Binder variants against a Bacteroidia response regulator receiver domain

The target is a Bacteroidia protein containing a response regulator receiver domain.

Target sequence: MNKTFESEVLLIEDNPNDAELTIRAVKKQGMGIKIHHVKDGEEAMNFLFDENRKVHRQQIAKIKVIFLDLKLPKIMGLEILRELKDNPHTSHIPVIILSSSREDSDINTAYHYGVNGYIVKPVIYEDYTDAIQNAARFWLFINETIRI

Starting minibinder: MKYTEEEIEEMLEIFMDYFNYMLEEAEELFKDSPNPEKYEFVVEAIEEQYIEHYKKFIKRVEEQ

Predicted starting complex, target first:
Amino acid sequence: MNKTFESEVLLIEDNPNDAELTIRAVKKQGMGIKIHHVKDGEEAMNFLFDENRKVHRQQIAKIKVIFLDLKLPKIMGLEILRELKDNPHTSHIPVIILSSSREDSDINTAYHYGVNGYIVKPVIYEDYTDAIQNAARFWLFINETIRI
Amino acid sequence: MKYTEEEIEEMLEIFMDYFNYMLEEAEELFKDSPNPEKYEFVVEAIEEQYIEHYKKFIKRVEEQ
Repeated sequence: MNKTFESEVLLIEDNPNDAELTIRAVKKQGMGIKIHHVKDGEEAMNFLFDENRKVHRQQIAKIKVIFLDLKLPKIMGLEILRELKDNPHTSHIPVIILSSSREDSDINTAYHYGVNGYIVKPVIYEDYTDAIQNAARFWLFINETIRI
Repeated sequence: MKYTEEEIEEMLEIFMDYFNYMLEEAEELFKDSPNPEKYEFVVEAIEEQYIEHYKKFIKRVEEQ
């Protein structure tokens, strides 16, 4: 059996506690949802692009939403966002920023690059879970329904 | 594919909840900001996405 890339969600998050919370929130929308988690910007770029900067089309074929932390080791989240939205093979994939940043320049730059949503990480864990569930419900189910 | 009235109402609730949430996050983030032009750009970007997806939703419902 060859490796199969069936991921529906790509999570780019270096903090293991935040990643666990995000994964749990997404799984509440469906336990069968396939999530791929990478822990830094270099892993994210290697998952999305090969050594020649060509998109890994098979790996991303079923991705319906990317949750992207803004502050990542190695390659920053805004750079990853820009690369995704500048490439015609990936620009259609919804990207939701997860960020502790309250800087107006960060959200402004994200929307200039074409981000689909921006969620500020709250102090209170329940609010974070609710925000993720809201975004997951829309992009995994509603957006997919209207695309067909 | 035909949607029931109840299914359409549920889809609209999720639709509106998502976009209202994104607008509320932007408003909260910019509440102390001295940069109204940045806020206006972000709101316009969110509203453009809302309009795009709403048109697709209406087209889907009317064609089915």

All structures and binding effects described here are computed, and none has been measured.

The first variant changes the binder's Y to H at position 18 and K to L at position 56. Y18 lies against target N134, A135, F138 and W139 and hydrogen-bonds to W139 and the N116 backbone; K56 touches target I146. The pair leaves a weaker predicted binder. L56 keeps its contact, and H18 bonds to N134 and W139 but not N116. The smaller, more polar ring may fill this largely hydrophobic site less well. The starting sequence remains the working design.

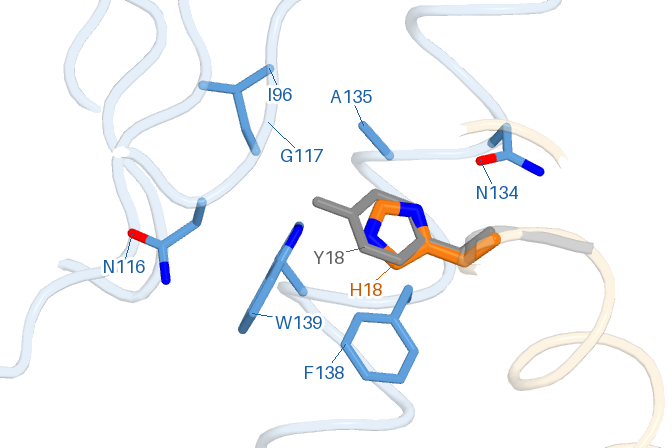
Y to H at position 18 near target N116, N134, F138 and W139, with the old side chain gray, the new one orange and target residues blue. Only one of the repeated predictions is pictured each time, with dashes for its possible hydrogen bonds; a bond that most other predictions lack is treated as absent in the text.

Next come E to Q at position 25 and L to K at position 29. E25 hydrogen-bonds to the target's V120 backbone, and L29 rests against its R102, D104, I107 and Y118. Predicted binding is about preserved. Q25 keeps the backbone bond, which needs no charge. K29 bonds to the target's E103 backbone and still touches I107 and Y118, probably using its carbon chain much as leucine would. Neither edit is kept.

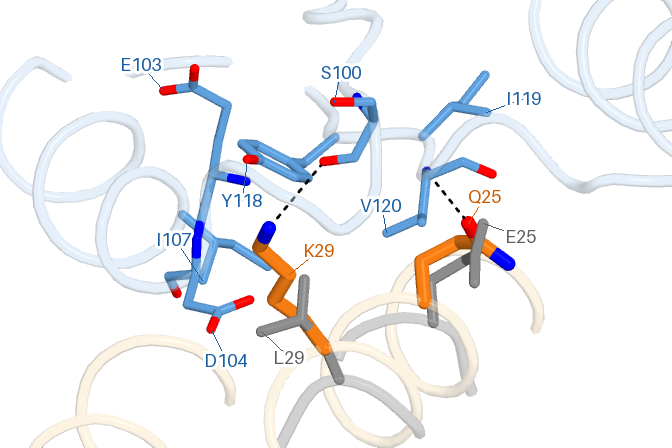
L to K at position 29 and E to Q at position 25, near target E103, I107, Y118 and V120.

Four edits fall on the binder's first helix: I to Q at position 14, D to Q at 17, Y to L at 18 and F to R at 19. I14 touches target R137 and I142, D17 grazes N134, Y18 meets F138 and W139, and F19 leans on F138. Adding these edits should make binding weaker. The binder shifts, and although both glutamines bond to target N134, L18 and R19 no longer hold the target's aromatic rings. The new polar contacts apparently cannot replace that packing, and the variant is dropped.

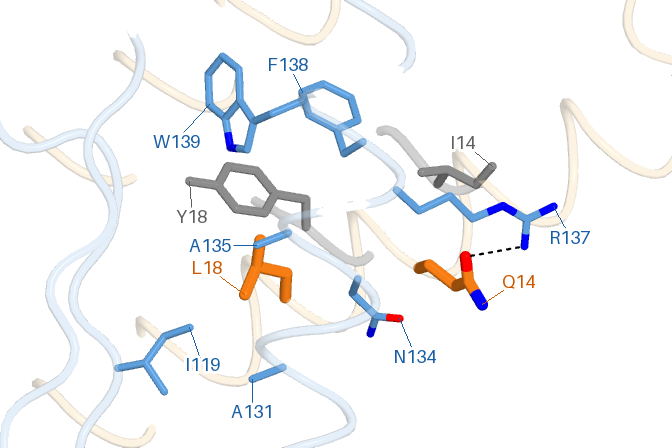
Y to L at position 18 and I to Q at position 14, near target N134, R137, F138 and W139.

The next variant has Y to H at position 21 and E to K at position 25. Y21 covers target A131, while E25 bonds to the V120 backbone. These edits leave a weaker binder in the model. H21 moves to target N134, and K25 only brushes Y118. Lysine cannot accept a hydrogen bond as glutamate does, though the lost cover over A131 could matter as much. The working design stands.

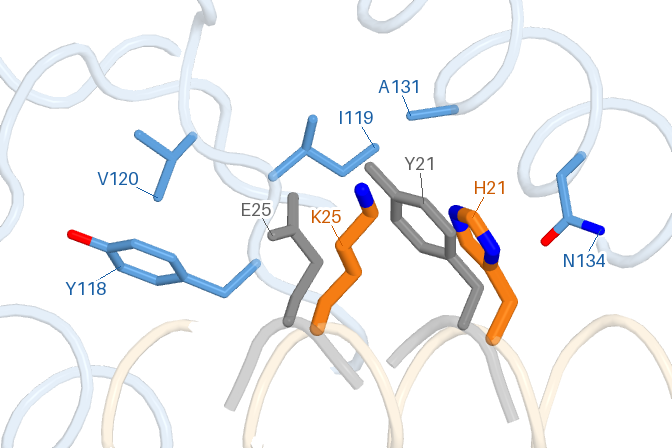
Y to H at position 21 and E to K at position 25, near target Y118, V120, A131 and N134.

Another variant combines L to V at position 29, F to Y at 30, K to F at 38 and E to K at 52. L29 and F30 share target D104 and I107, K38 forms a salt bridge with D104 and touches N108, and E52 has no lasting partner. Computed binding is impaired. Y30 gains hydrogen bonds but leaves I107, the shorter V29 misses target R102 and Y118, and F38 cannot form the salt bridge. These losses plausibly outweigh the gain, and nothing is kept.

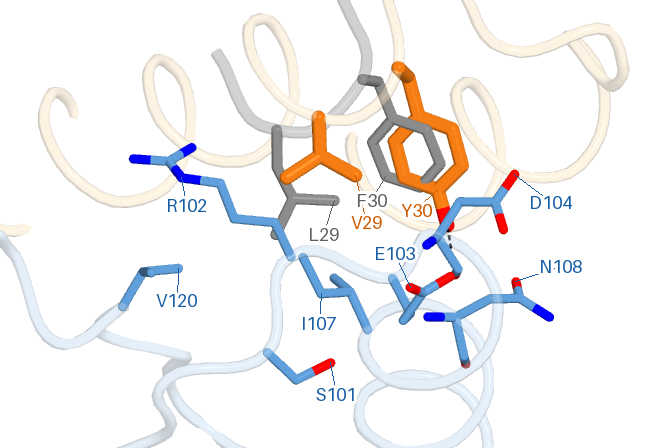
L to V at position 29 and F to Y at position 30, near target R102, D104, I107 and N108.

Y to F at position 3, K to A at 38, V to F at 42 and Q to L at 49 follow. Y3 touches target T145, K38 pairs with D104, V42 sits against I107 and Y111, and Q49 hydrogen-bonds to N116 and the V115 backbone. Adding this set should make binding much weaker. The model cannot place the binder reliably, so new contacts are unknown. Crowding at 42 and the removal of polar groups at 38 and 49 are possible causes. The set is discarded.

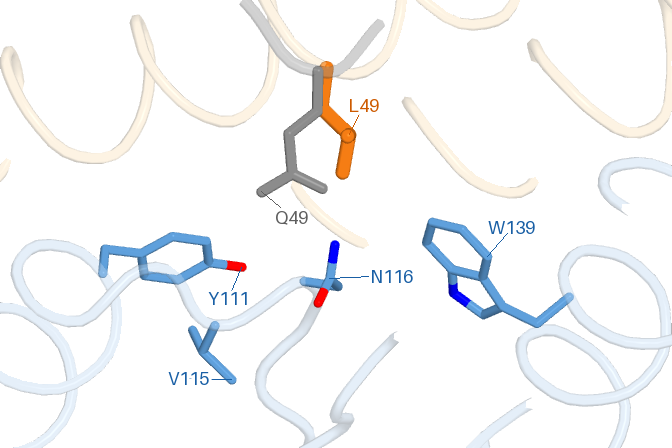
Q to L at position 49, overlaid on the earlier design's pose, near target Y111, V115 and N116.

The next edits are M to R at position 11 and F to L at position 41. M11 touches target I142, and F41 lies against Y111 and H112. They leave a far weaker predicted binder. R11 still reaches I142, but L41 loses both rings and only skims target N108. Lost aromatic packing and a charge beside hydrophobic I142 could each contribute. Neither edit carries forward.

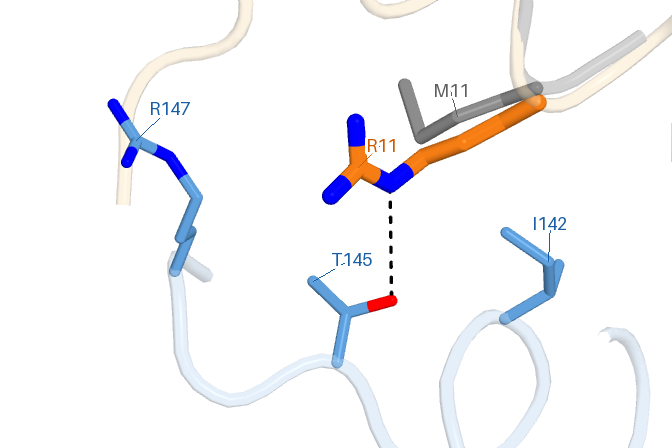
M to R at position 11, near target I142, T145 and R147.

Two conservative edits come together, K to R at position 38 and V to I at position 42. K38 pairs with target D104, and V42 meets I107 and Y111. Modelled binding is impaired. Both new residues keep these partners, while the binder's M22 loses target I119 and its L29 loses Y118. The extra bulk may nudge the binder off its seat, although the local contacts explain little. The pair is dropped.

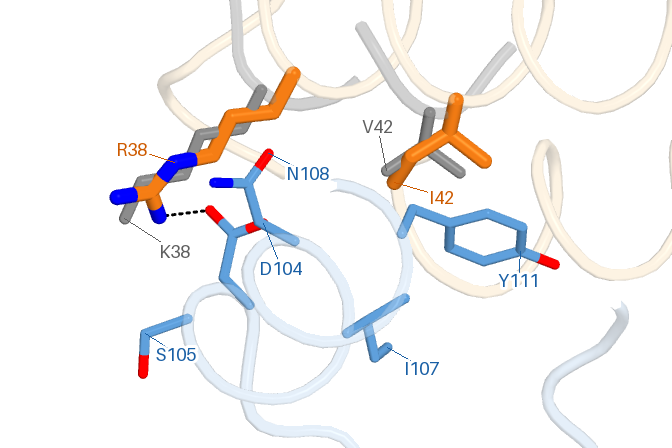
K to R at position 38 and V to I at position 42, near target D104, I107, N108 and Y111.

M to I at position 11 now accompanies V to M at position 42. The old residues touch target I142 and the I107 and Y111 pair, respectively. Adding these edits should make binding much weaker. Those contacts survive, and the binder's F15 gains others, but M22 and L29 slip as in the previous variant. Both variants enlarge residue 42, which hints at limited room there, yet the contacts do not explain so large a decline. The working design is unchanged.

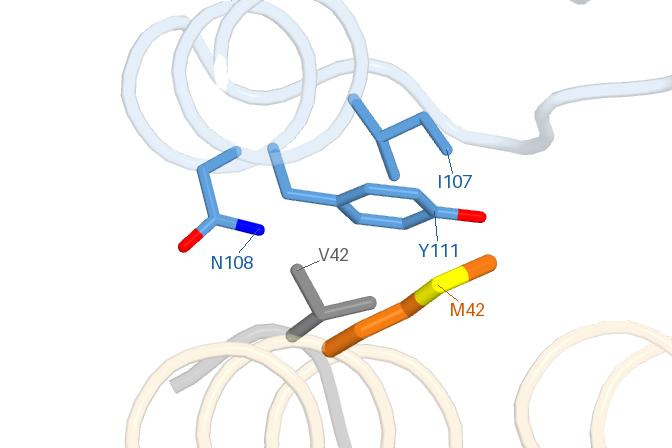
V to M at position 42, near target I107, N108 and Y111.

The following variant has M to F at position 22, L to Q at 29, S to M at 33 and F to A at 41. M22 touches target G117 and I119, L29 the patch around I107, S33 hydrogen-bonds to D104, and F41 meets Y111 and H112. The combination leaves a weaker binder by prediction. F22 adds target Y118 and Q29 retains I107, but A41 loses both rings, and neither M33 nor the binder's N35 bonds to D104. The losses seem to dominate, and the variant is set aside.

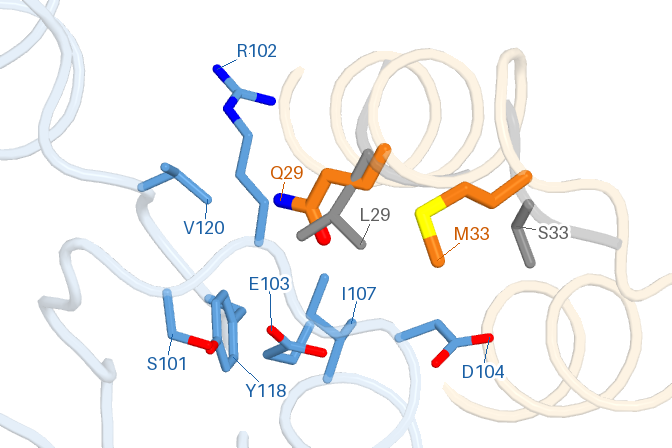
L to Q at position 29 and S to M at position 33, near target R102, D104, I107 and V120.

Near the binder's C terminus come K to R at position 56 and R to V at position 60. K56 touches target I146, while R60 lies against I148 and bonds to its backbone. Predicted binding is improved. R56 stays on I146, and V60 joins it, giving up the hydrogen bond. A compact hydrophobic side chain may suit this isoleucine, though the two edits cannot be separated. Both enter the working design.

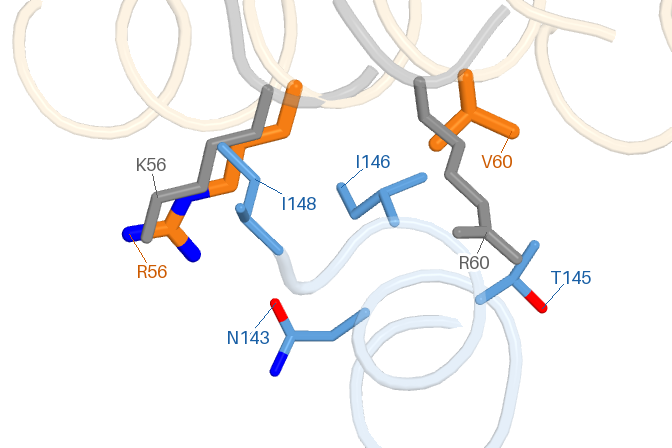
R to V at position 60 and K to R at position 56, near target I146 and I148.

On this background, the next variant has E to Q at position 7, Y to F at 18, Y to S at 21 and Q to M at 49. E7 has no stable contact, Y18 bonds to target N116 and W139, Y21 covers A131, and Q49 bonds to the V115 backbone. Adding these edits should make binding much weaker. No dependable complex emerges. Removing side-chain hydrogen bonds at 18 and 49 while shrinking 21 may be too much at once. All four are discarded.

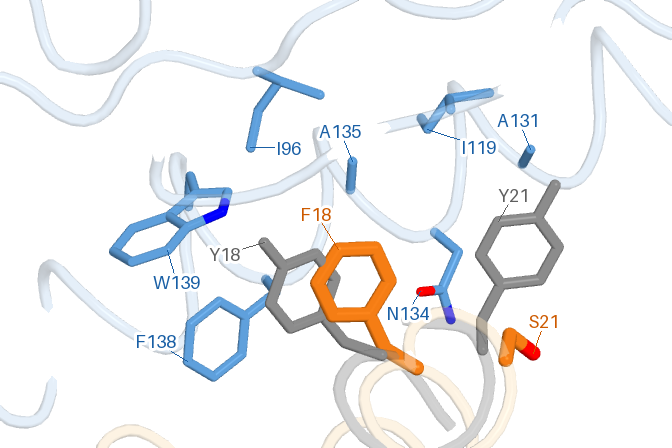
Y to F at position 18 and Y to S at position 21, overlaid on the earlier design's pose, near target A131, F138 and W139.

Y to E at position 3, L to R at 29, K to Q at 38 and V to L at 60 come next. Y3 touches target T145, L29 meets R102 and I107, K38 pairs with D104, and V60 sits on I146. The edits leave a weaker modelled binder. E3 disengages, Q38 loses the salt bridge, L60 hardly reaches I146, and R29 brings its positive charge near target R102. Repulsion may contribute, but the earlier tolerance of K29 argues against a general penalty on positive charge. None is kept.

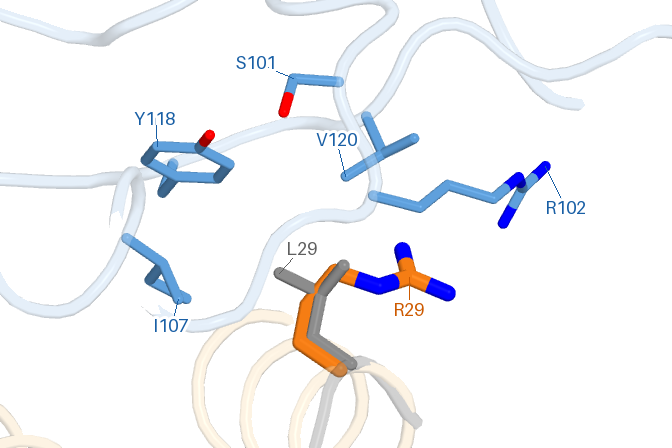
L to R at position 29, near target R102, I107 and V120.

Another set is F to I at position 15, Y to W at 18, M to Q at 22 and A to K at 45. F15 touches target F138, Y18 sits against F138 and W139, M22 meets G117 and I119, and A45 touches Y111. Computed binding is improved. W18 lacks the tyrosine's hydrogen bonds but extends its packing to target I96 and G117. Q22 bonds to Y111 and the Y118 backbone, I15 adds I142, and K45 stays on Y111. A better-filled site with new polar bonds beside it is a likely reason, though no edit is isolated. All four join the working design.

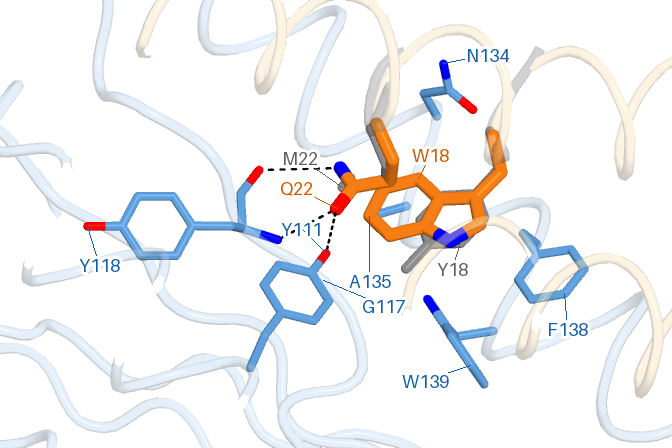
Y to W at position 18 and M to Q at position 22, near target Y111, G117, Y118, F138 and W139.

The next variant pairs M to Y at position 11 with I to L at position 46. M11 touches target I142, and I46 touches Y111. Adding the pair should make binding much weaker. Y11 also reaches target T145 and L46 keeps Y111, but the binder's V42 loses I107 and its K45 loses Y111. The second helix may sit less well, though these small changes scarcely account for the size of the effect. The pair is dropped.

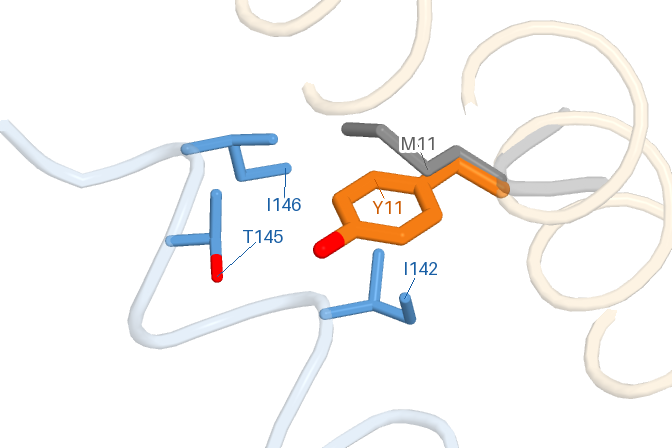
M to Y at position 11, near target I142, T145 and I146.

E to M at position 25 is tried with D to E at position 32. E25 touches target V120 and bonds to its backbone, while D32, in the binder's loop, has no regular partner. The edits leave a binder predicted to be about equally good. M25 trades the bond for packing against target I107, Y118 and V120, apparently an even exchange, and E32 stays free. The working design stands.

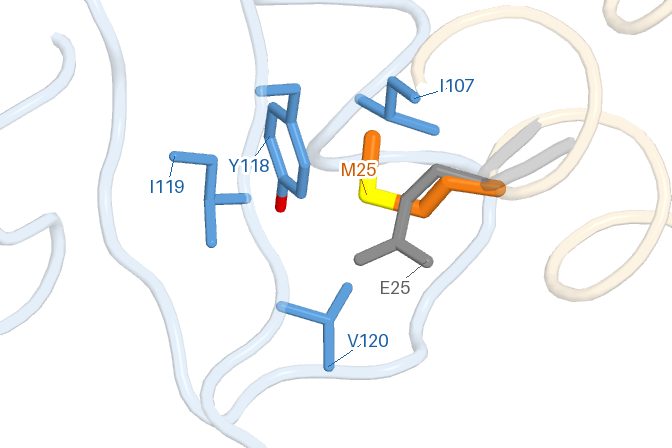
E to M at position 25, near target I107, Y118 and V120.

D to E at position 32 returns with E to G at position 44. Neither old residue holds the target. Modelled binding is essentially preserved. The replacements make no lasting contact either, which probably explains the indifference, and they are not kept.

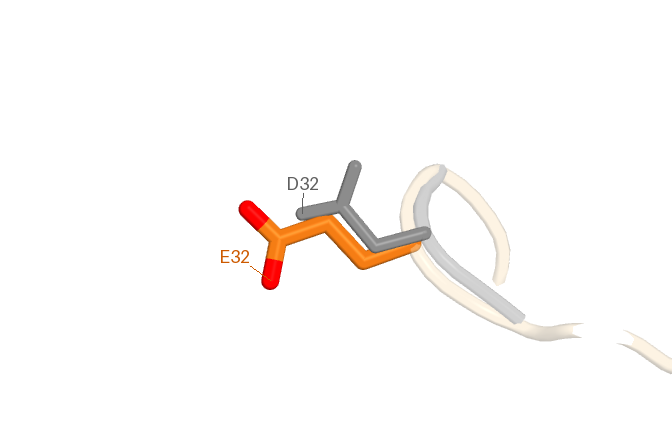
D to E at position 32, with no target residue near enough to draw.

A further variant has S to A at position 33, F to L at 41, V to L at 42 and I to V at 46. S33 bonds to target D104, and the other three surround Y111, with F41 also touching H112. Adding these edits should make binding much weaker. The binder's placement becomes uncertain, so its contacts cannot be read. Reshaping several neighbours of Y111 while removing a bond to D104 may spoil the fit. The variant is discarded.

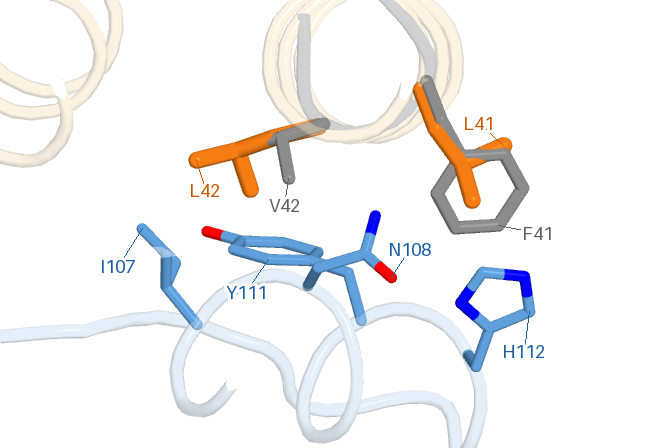
V to L at position 42 and F to L at position 41, overlaid on the earlier design's pose, near target I107, Y111 and H112.

The best design overall carries I15, W18, Q22, K45, R56 and V60. It is predicted to bind better than the start, with a confidently modelled interface.

Final sequence: MKYTEEEIEEMLEIIMDWFNYQLEEAEELFKDSPNPEKYEFVVEKIEEQYIEHYKRFIKVVEEQ

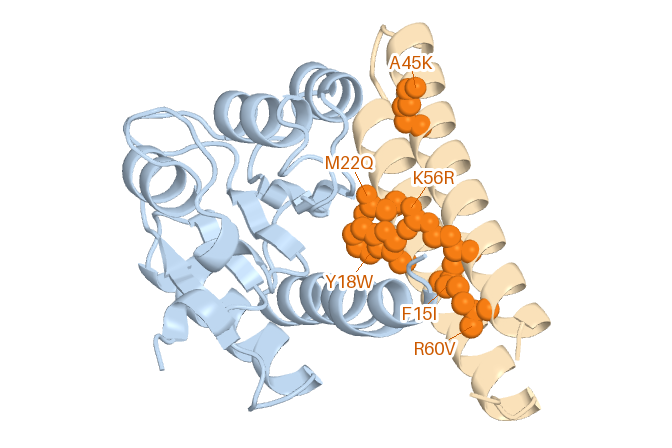
The final complex, with the target pale blue, the binder pale orange and side chains that differ from the start as orange spheres.

The predictions favor a binder that covers the target's hydrophobic surface and adds hydrogen bonds around it, although grouped edits leave each position's share uncertain. Binder position 18 appears to want a large aromatic, best tryptophan among those tried, against target I96, F138 and W139. Hydrophobic residues at 14, 15 and 19 extend the cover over F138 and I142, and Y21 covers A131. Around target Y111, the favored set is aromatic F41, small V42 and branched I46, while target I146 is well served by binder R56 and compact V60.

Among polar contacts, the predictions favor binder Q22 toward target Y111 and Y118, Q49 toward the V115 backbone, and S33, N35 and K38 near D104 and N108. Binder position 25 tolerates glutamine or methionine, and 32 and 44 tolerate the changes tried. Predicted binding falls in every variant that enlarges V42, shrinks residue 18, Y21 or F41, makes Q49 nonpolar, or replaces M11, K38 or I46, so those are the changes to avoid, even when the substitution looks conservative.